# Fitting a minibinder to the Head Tail Connector Protein

The surface this minibinder covers on the Head Tail Connector Protein is a helical stretch, where methionines, a valine and a tyrosine lie among charged and polar side chains. The binder, 76 residues long, meets it with its second and third helices and the loop between them.

Target sequence: MQDLKISSTFFEEIKNDCGVTWDNEKTNTRINGIVSNAIDEFQEWFGKDVDVEHYGNIRKMFMAYVRYHYYDHGEDFKKNYASDIMNERMKYEVTEYEKSKQANVS

Starting binder: SVKEEAKKAYEEFLELKASGKYNKEEDIKLLLRLMKTGGAYADYVVENGEYTDEAEAKKEEILDAIRFLLKVIAQQ

Predicted starting complex, target first:
């Protein structure tokens, strides 16, 4: 497991959330693969600059996304979190609008 | 119904876009209505297990409408 897309501290939290209390290279590689795919999908939803480690709803959804896929219930994540995903995507659009208003101030 | 309210809000958006007759106060009202009905629609999908390609496409349409309308409001 050579390239983490997230901090090592956050990665260990994700492993713990998945019930992985051991250090196994095969398991770590599998979880890191899931994390990488999760980042790609969250970037589609919330933009390339999304911070999935920032304490909040996006972080909680990110951890749930990884946990669901680790236990082979990935199809259930989008079903169970459809409302949360929609609400956070709408909030993202408003946030980007607010940023564009502030960027007009030199 | 939740589905009807979301459909009506999106149809009003399409009429606005076709007319091009934007008004900041009215556009903000439609924006808020799109957000409210979009959230309610997403809740409906979860509550009723209606996980279909059509439901996903509808949510994307609502998000696109919100994005477009925010840009229009910003230009006024």
């Amino acid at each position: 497991m050579q390239d983490l897309k997230i901090s090592s501290t956050f990665f260990e939290e994700i492993k713990n959330d998945c019930g992985v209390t051991w250090d196994n290279e095969k398991t770590n590689t599998r979880i890191n693969g899931i994390v990488s795919n999760a980042i790609d999908e969250f970037q589609e939803w919330f933009g390339k600059d999304v911070d999935v480690e920032h304490y909040g709803n996006i972080r909680k959804m990110f951890m749930a996304y990884v946990r669901y896929h680790y236990y082979d219930h990935g199809e259930d994540f989008k079903k169970n979190y459809a409302s949360d995903i929609m609400n956070e995507r709408m909030k993202y659009e408003v946030t980007e609008y607010e940023k564009s208003k502030q960027a007009n101030v030199s | 119904s939740v589905k009807e309210e979301a459909k009506k809000a999106y149809e009003e958006f399409l009429e606005l876009k076709a007319s091009g007759k934007y008004n900041k106060e009215e556009d903000i009202k439609l924006l808020l209505r799109l957000m409210k009905t979009g959230g309610a629609y997403a809740d409906y999908v979860v509550e009723n297990g209606e996980y279909t390609d059509e439901a996903e496409a509808k949510k994307e349409e609502i998000l696109d409408a919100i994005r477009f309308l925010l840009k229009v409001i910003a230009q006024q």

Every structure and binding effect here is computed, not measured. Each round mutates the baseline, meaning the best design so far. Residues numbered 78 and above are the target's, and lower numbers are the binder's.

## Round 1: Ile62Trp and Ile66Val

Following Ile62Trp and Ile66Val, the predicted complex is far less stable. Both isoleucines sit on helix 3, resting against the target's Met86 and Met90 respectively. One side chain grows and the other shrinks, but the variant has no reliable placement to show which matters.

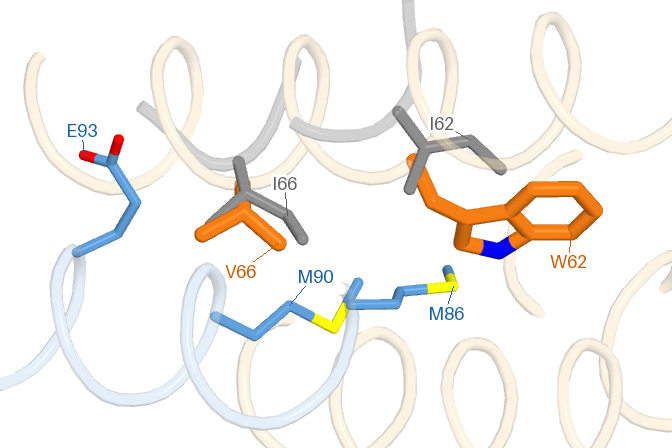
Ile62Trp and Ile66Val near Met86, Met90 and Glu93, with old side chains gray, new ones orange and target residues blue. Here and below, any dashes link polar atoms that lie close in one sampled model; the discussion ignores those that don't recur across predictions.

## Round 2: Ala42Val, Arg67Phe and Ala74Gly

The Ala42Val, Arg67Phe and Ala74Gly variant looks like a much worse binder in the model, and its position is uncertain. Valine adds bulk beside the target's Ser83 and Met86, phenylalanine cannot keep arginine's salt bridge to Glu93, and glycine removes the methyl touching Tyr97. Any of these could contribute.

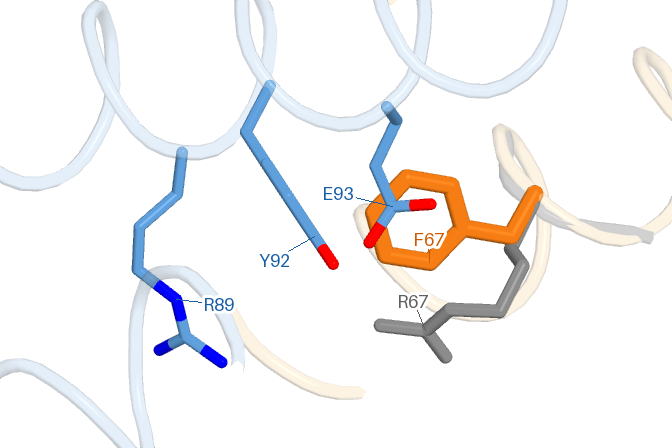
Arg67Phe, overlaid on the earlier pose, near the target's Arg89, Tyr92 and Glu93.

## Round 3: Val46Ile, Thr52Ser and Ile66Val

Under Val46Ile, Thr52Ser and Ile66Val, predicted affinity drops sharply. Val46 on helix 2 lies against the target's Ala82 and Ser83, while Thr52 in the loop makes no lasting contact. These mutations, like the trim facing Met90, are conservative, and without a dependable pose the drop goes unexplained.

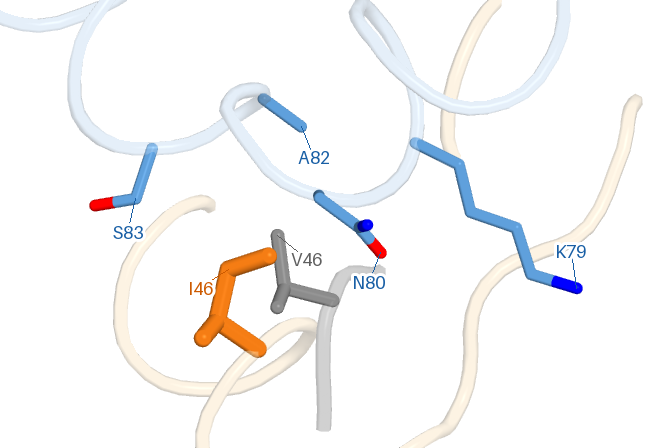
Val46Ile beside the target's Lys79, Asn80, Ala82 and Ser83.

## Round 4: Asp43Glu, Tyr51Asn and Leu63Phe

With Asp43Glu, Tyr51Asn and Leu63Phe, the modelled complex is much less stable and has no clear arrangement. In the baseline, Asp43 hydrogen-bonds to the target's Ser83, Tyr51 to the Lys79 backbone, and Leu63 nestles among Met86, Arg89 and Met90. Changing their reach and shape may disturb any of these fits.

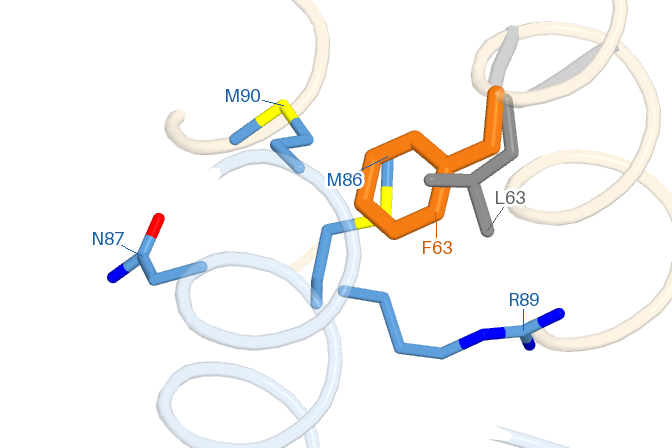
Leu63Phe, overlaid on the earlier pose, near the target's Met86, Arg89 and Met90.

## Round 5: Lys59Ile and Ile62Trp

The Lys59Ile and Ile62Trp variant is predicted to be a far better binder and becomes the baseline. Both positions face the target's Met86. Isoleucine only grazes it, while tryptophan offers a broad ring, a good partner for methionine. Removing lysine's charge near the target's basic residues may also help.

Elsewhere, Glu56 gains a salt bridge to Lys78, and Tyr51 trades its backbone hydrogen bond for contact with Lys78 and Ala82. Leu63 loses touch with Met90. Since Trp62 also appears in round 1, its effect probably depends on the accompanying mutation.

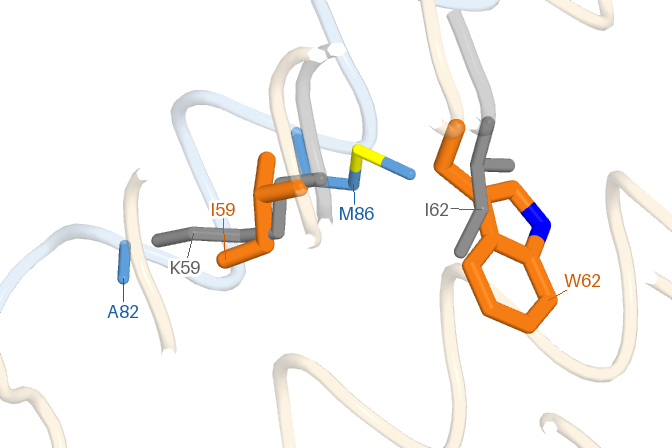
Lys59Ile and Ile62Trp beside the target's Ala82 and Met86.

## Round 6: Arg67Glu and Ile73Val

Under Arg67Glu and Ile73Val, computed affinity falls. Val73 still touches the target's Tyr97, so the charge reversal is the likelier cause. It ends an unfavorable pairing with Arg89, but replaces the salt bridge to Glu93 with two neighboring negative charges.

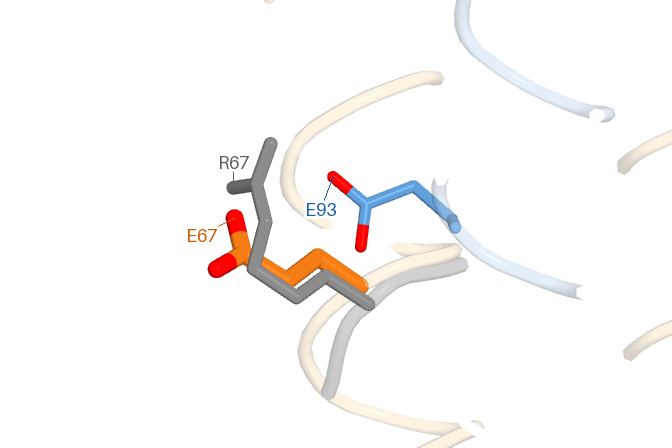
Arg67Glu beside the target's Glu93.

## Round 7: Glu11Ala, Met35Leu and Ile66Val

After Glu11Ala, Met35Leu and Ile66Val, the predicted complex is far less stable, with no trustworthy pose. Glu11 on helix 1 has no regular target partner. Met35 on helix 2 reaches the target's Met90 and Val94, and Ile66 also meets Met90, so that methionine sees two neighbors reshaped together.

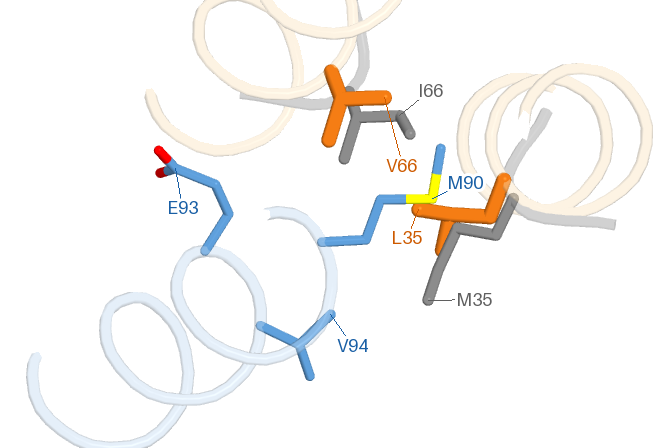
Met35Leu and Ile66Val near the target's Met90, Glu93 and Val94.

## Round 8: Leu63Trp, Leu70Trp and Ile73Asp

The Leu63Trp, Leu70Trp and Ile73Asp variant looks like a far weaker binder, and the model cannot place it firmly. Large rings may not fit where Leu63 meets the target's Met86 and Arg89, or where Leu70 meets Glu93 and Tyr97. Aspartate also puts a charge where isoleucine gave Tyr97 a nonpolar partner.

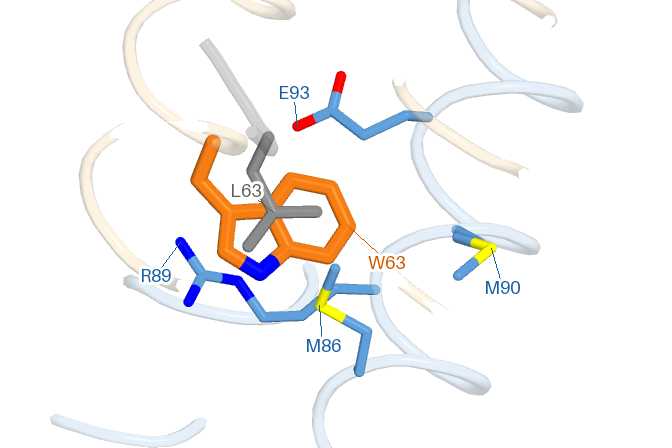
Leu63Trp among the target's Met86, Arg89, Met90 and Glu93.

## Round 9: Tyr51Arg, Leu63Ala and Leu70Ile

With Tyr51Arg, Leu63Ala and Leu70Ile, expected affinity falls steeply and the binding geometry is unresolved. Arginine brings positive charge to a spot beside the target's Lys78 and Lys79, which may repel it. Alanine removes most of the side chain facing Met86, and isoleucine shifts the branching beside Tyr97.

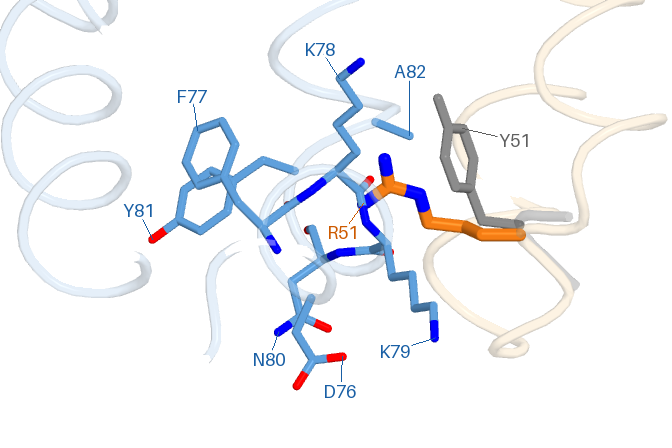
Tyr51Arg, overlaid on the earlier pose, near the target's Lys78, Lys79 and Ala82.

## Round 10: Ala42Asn and Glu60Gln

Following Ala42Asn and Glu60Gln, the computed complex is much less stable and lacks a settled pose. Asparagine is larger and more polar than the alanine tucked against the target's Ser83 and Met86. Glutamine keeps glutamate's shape but loses the charge needed for the salt bridge to Arg89.

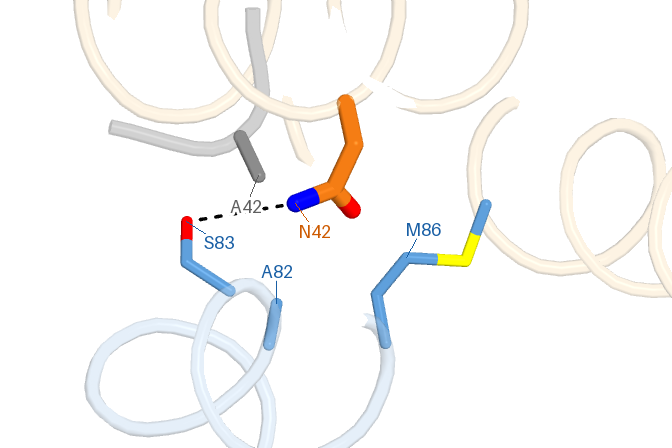
Ala42Asn beside the target's Ala82, Ser83 and Met86.

## Round 11: Glu56Trp and Leu70Phe

The Glu56Trp and Leu70Phe variant looks neither better nor worse in the model, so the baseline stays. Trp56 gives up the salt bridge and lies against the target's Lys78, Ala82 and Ile85, while Phe70 adds Val94 to leucine's contacts. However, Met35 loses Val94 and Trp62 loses Met86, so gains and losses may cancel.

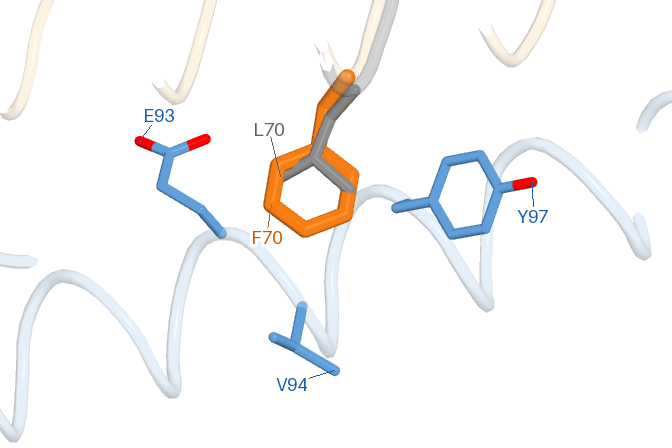
Leu70Phe beside the target's Glu93, Val94 and Tyr97.

## Round 12: Val2Leu, Glu11Ala and Ile66Val

Under Val2Leu, Glu11Ala and Ile66Val, predicted affinity rises, and all three carry forward. The helix 1 positions make no steady contact before or after, and Val66 keeps isoleucine's contact with the target's Met90.

Along helix 2, the Gly39 backbone gains a hydrogen bond to Asn87, and Asp43 now bonds to the backbone of Ser83. Ala42 exchanges Ser83 for Ala82, which Tyr51 releases. A subtle reseating may explain the gain, but Val66 also appears in three much weaker predictions, and no single mutation can take the credit.

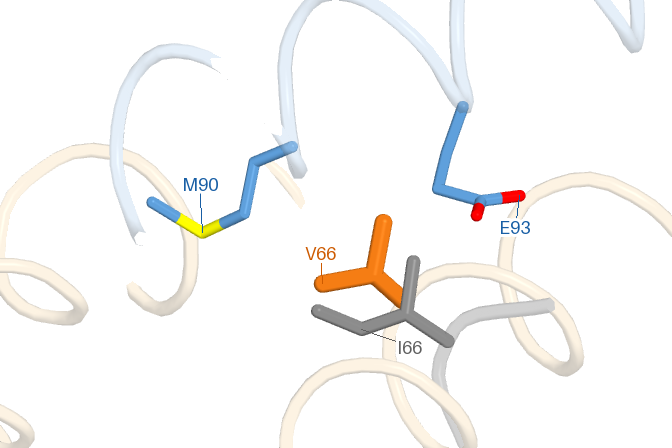
Ile66Val beside the target's Met90 and Glu93.

## Round 13: Leu14Lys and Met35Leu

With Leu14Lys and Met35Leu, the modelled complex is far less stable. Leu35 still touches the target's Met90 and Val94, position 14 stays off the interface, and Val46 loses Lys79, which hardly explains so large a drop. Met35Leu is shared with round 7, hinting that methionine's flexibility matters, though Lys14 could also unsettle the binder's fold.

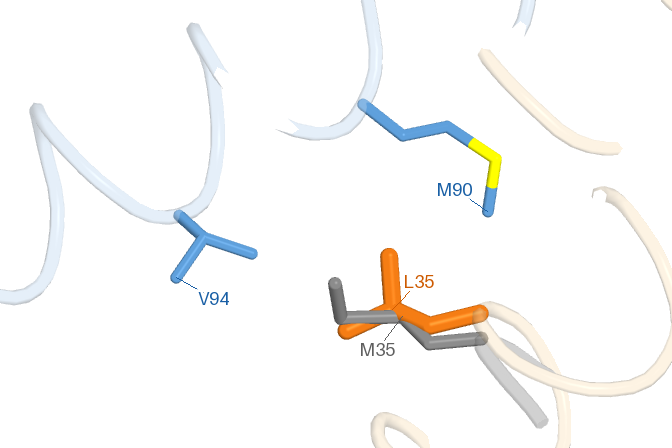
Met35Leu near the target's Met90 and Val94, with the old binder overlaid on the new pose.

## Round 14: Ala42Arg and Glu60Gln

The Ala42Arg and Glu60Gln variant is predicted to bind far more weakly, in no well-defined orientation. Arginine may be too long for alanine's place against the target's Ala82 and Met86. As in round 10, the Arg89 salt bridge is sacrificed too, so the effects cannot be separated.

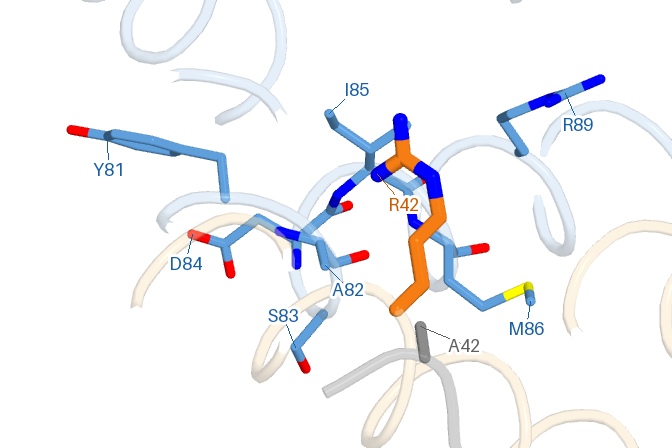
Ala42Arg, overlaid on the earlier pose, near the target's Ala82, Ser83, Met86 and Arg89.

## Round 15: Val66Ala and Leu70Met

Under Val66Ala and Leu70Met, computed affinity plunges and the pose becomes uncertain. Alanine may be too short to reach the target's Met90. Methionine is nonpolar but more flexible than leucine, and may sit less firmly against Glu93, Val94 and Tyr97.

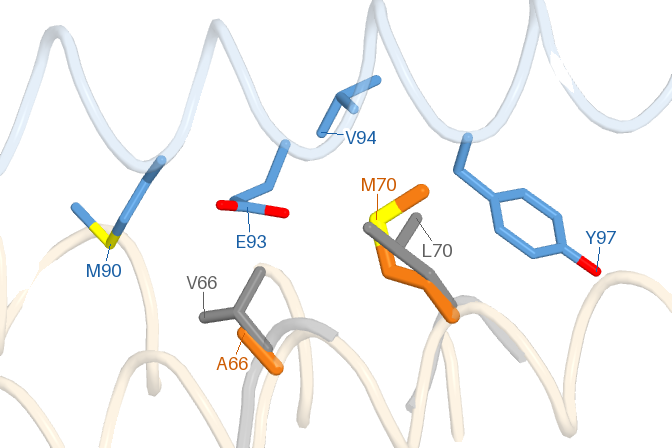
Val66Ala and Leu70Met, overlaid on the earlier pose, near the target's Met90, Glu93, Val94 and Tyr97.

## Round 16: Arg67Gln and Leu70Met

Following Arg67Gln and Leu70Met, the predicted complex is much less stable, again without a reliable arrangement. Neutral glutamine cannot form a salt bridge to the target's Glu93, a loss shared by every replacement of Arg67. Met70, repeated from round 15, is an equally plausible cause.

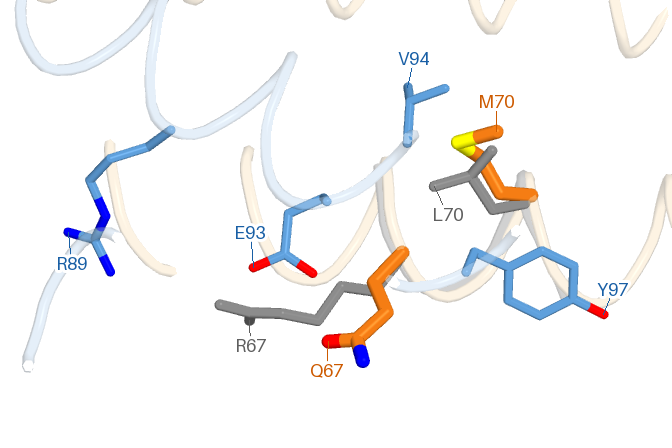
Arg67Gln and Leu70Met, overlaid on the earlier pose, near the target's Arg89, Glu93, Val94 and Tyr97.

## Round 17: Gly39Tyr, Gly49Asp and Leu70Val

The Gly39Tyr, Gly49Asp and Leu70Val variant looks like a far worse binder in the model. Tyr39 leans on the target's Ser83 and Asn87, but the backbone hydrogen bond to Asn87 disappears, and Asp43 leaves Ser83. The ring may be crowding helix 2. In the loop, Asp49 loses glycine's faint contact with Lys79, while the shorter Val70 misses Val94.

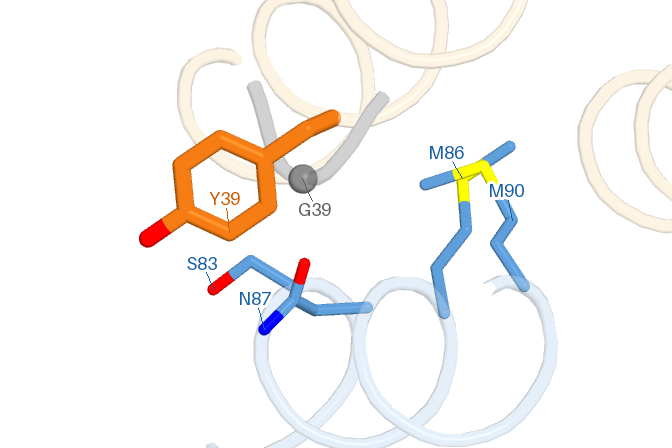
Gly39Tyr among the target's Ser83, Met86, Asn87 and Met90.

## Round 18: Gly39Ser and Leu70Ile

Under Gly39Ser and Leu70Ile, predicted affinity moves far downward. Ile70 keeps leucine's partners, and Ser39 hydrogen-bonds to the target's Asn87 in place of glycine's backbone bond. Ala42, Asp43 and Tyr51 largely revert to their contacts before round 12. Even a small side chain at 39 may shift helix 2, though the contacts leave the size of the loss unexplained.

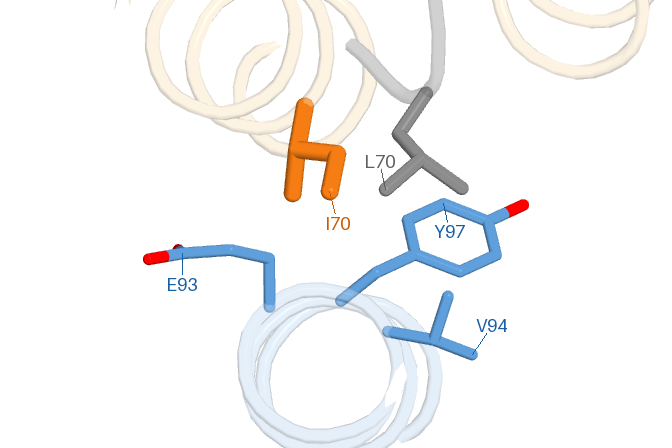
Leu70Ile beside the target's Glu93, Val94 and Tyr97.

## The final design

The best design comes from round 12 and carries Val2Leu, Glu11Ala, Lys59Ile, Ile62Trp and Ile66Val. It is predicted to bind far better than the starting design, with a confidently modelled interface.

Final binder: SLKEEAKKAYAEFLELKASGKYNKEEDIKLLLRLMKTGGAYADYVVENGEYTDEAEAKIEEWLDAVRFLLKVIAQQ

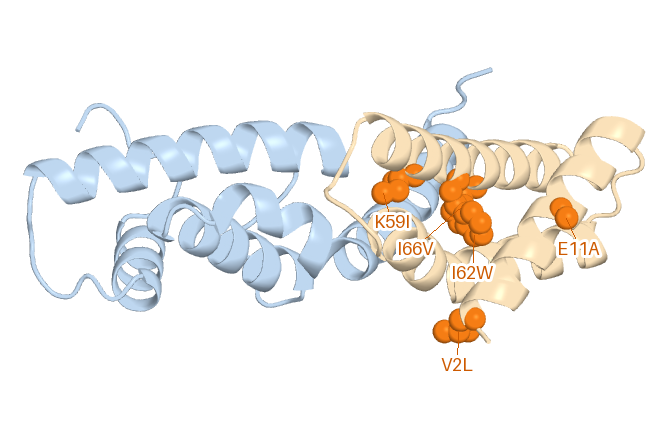
The whole final complex, with the target pale blue, the binder pale orange and side chains that differ from the start as orange spheres.

## What this target wants

The predictions favor nonpolar cover for the target's methionines: Ile59, Trp62 and Leu63 around Met86, and Met35, Leu63 and Val66 around Met90. Leu70 and Ala74 extend that cover to Tyr97. Phenylalanine at 70 appears tolerable, while every other replacement there belongs to a much weaker prediction.

They also favor complementary charges, with Glu60 facing the target's Arg89 and Arg67 facing Glu93. Helix 2 seems to need a close approach, with tiny Gly39 and Ala42, Asp43 hydrogen-bonding to Ser83, and Val46 against Lys79. In the loop, aromatic Tyr51 rests on Lys78.

The models argue against adding bulk at 39 or 42, replacing Met35 or Leu63, and removing or reversing the charges at 60 and 67. Because every round combines mutations, these preferences are inferences, and their effect on real binding is unknown.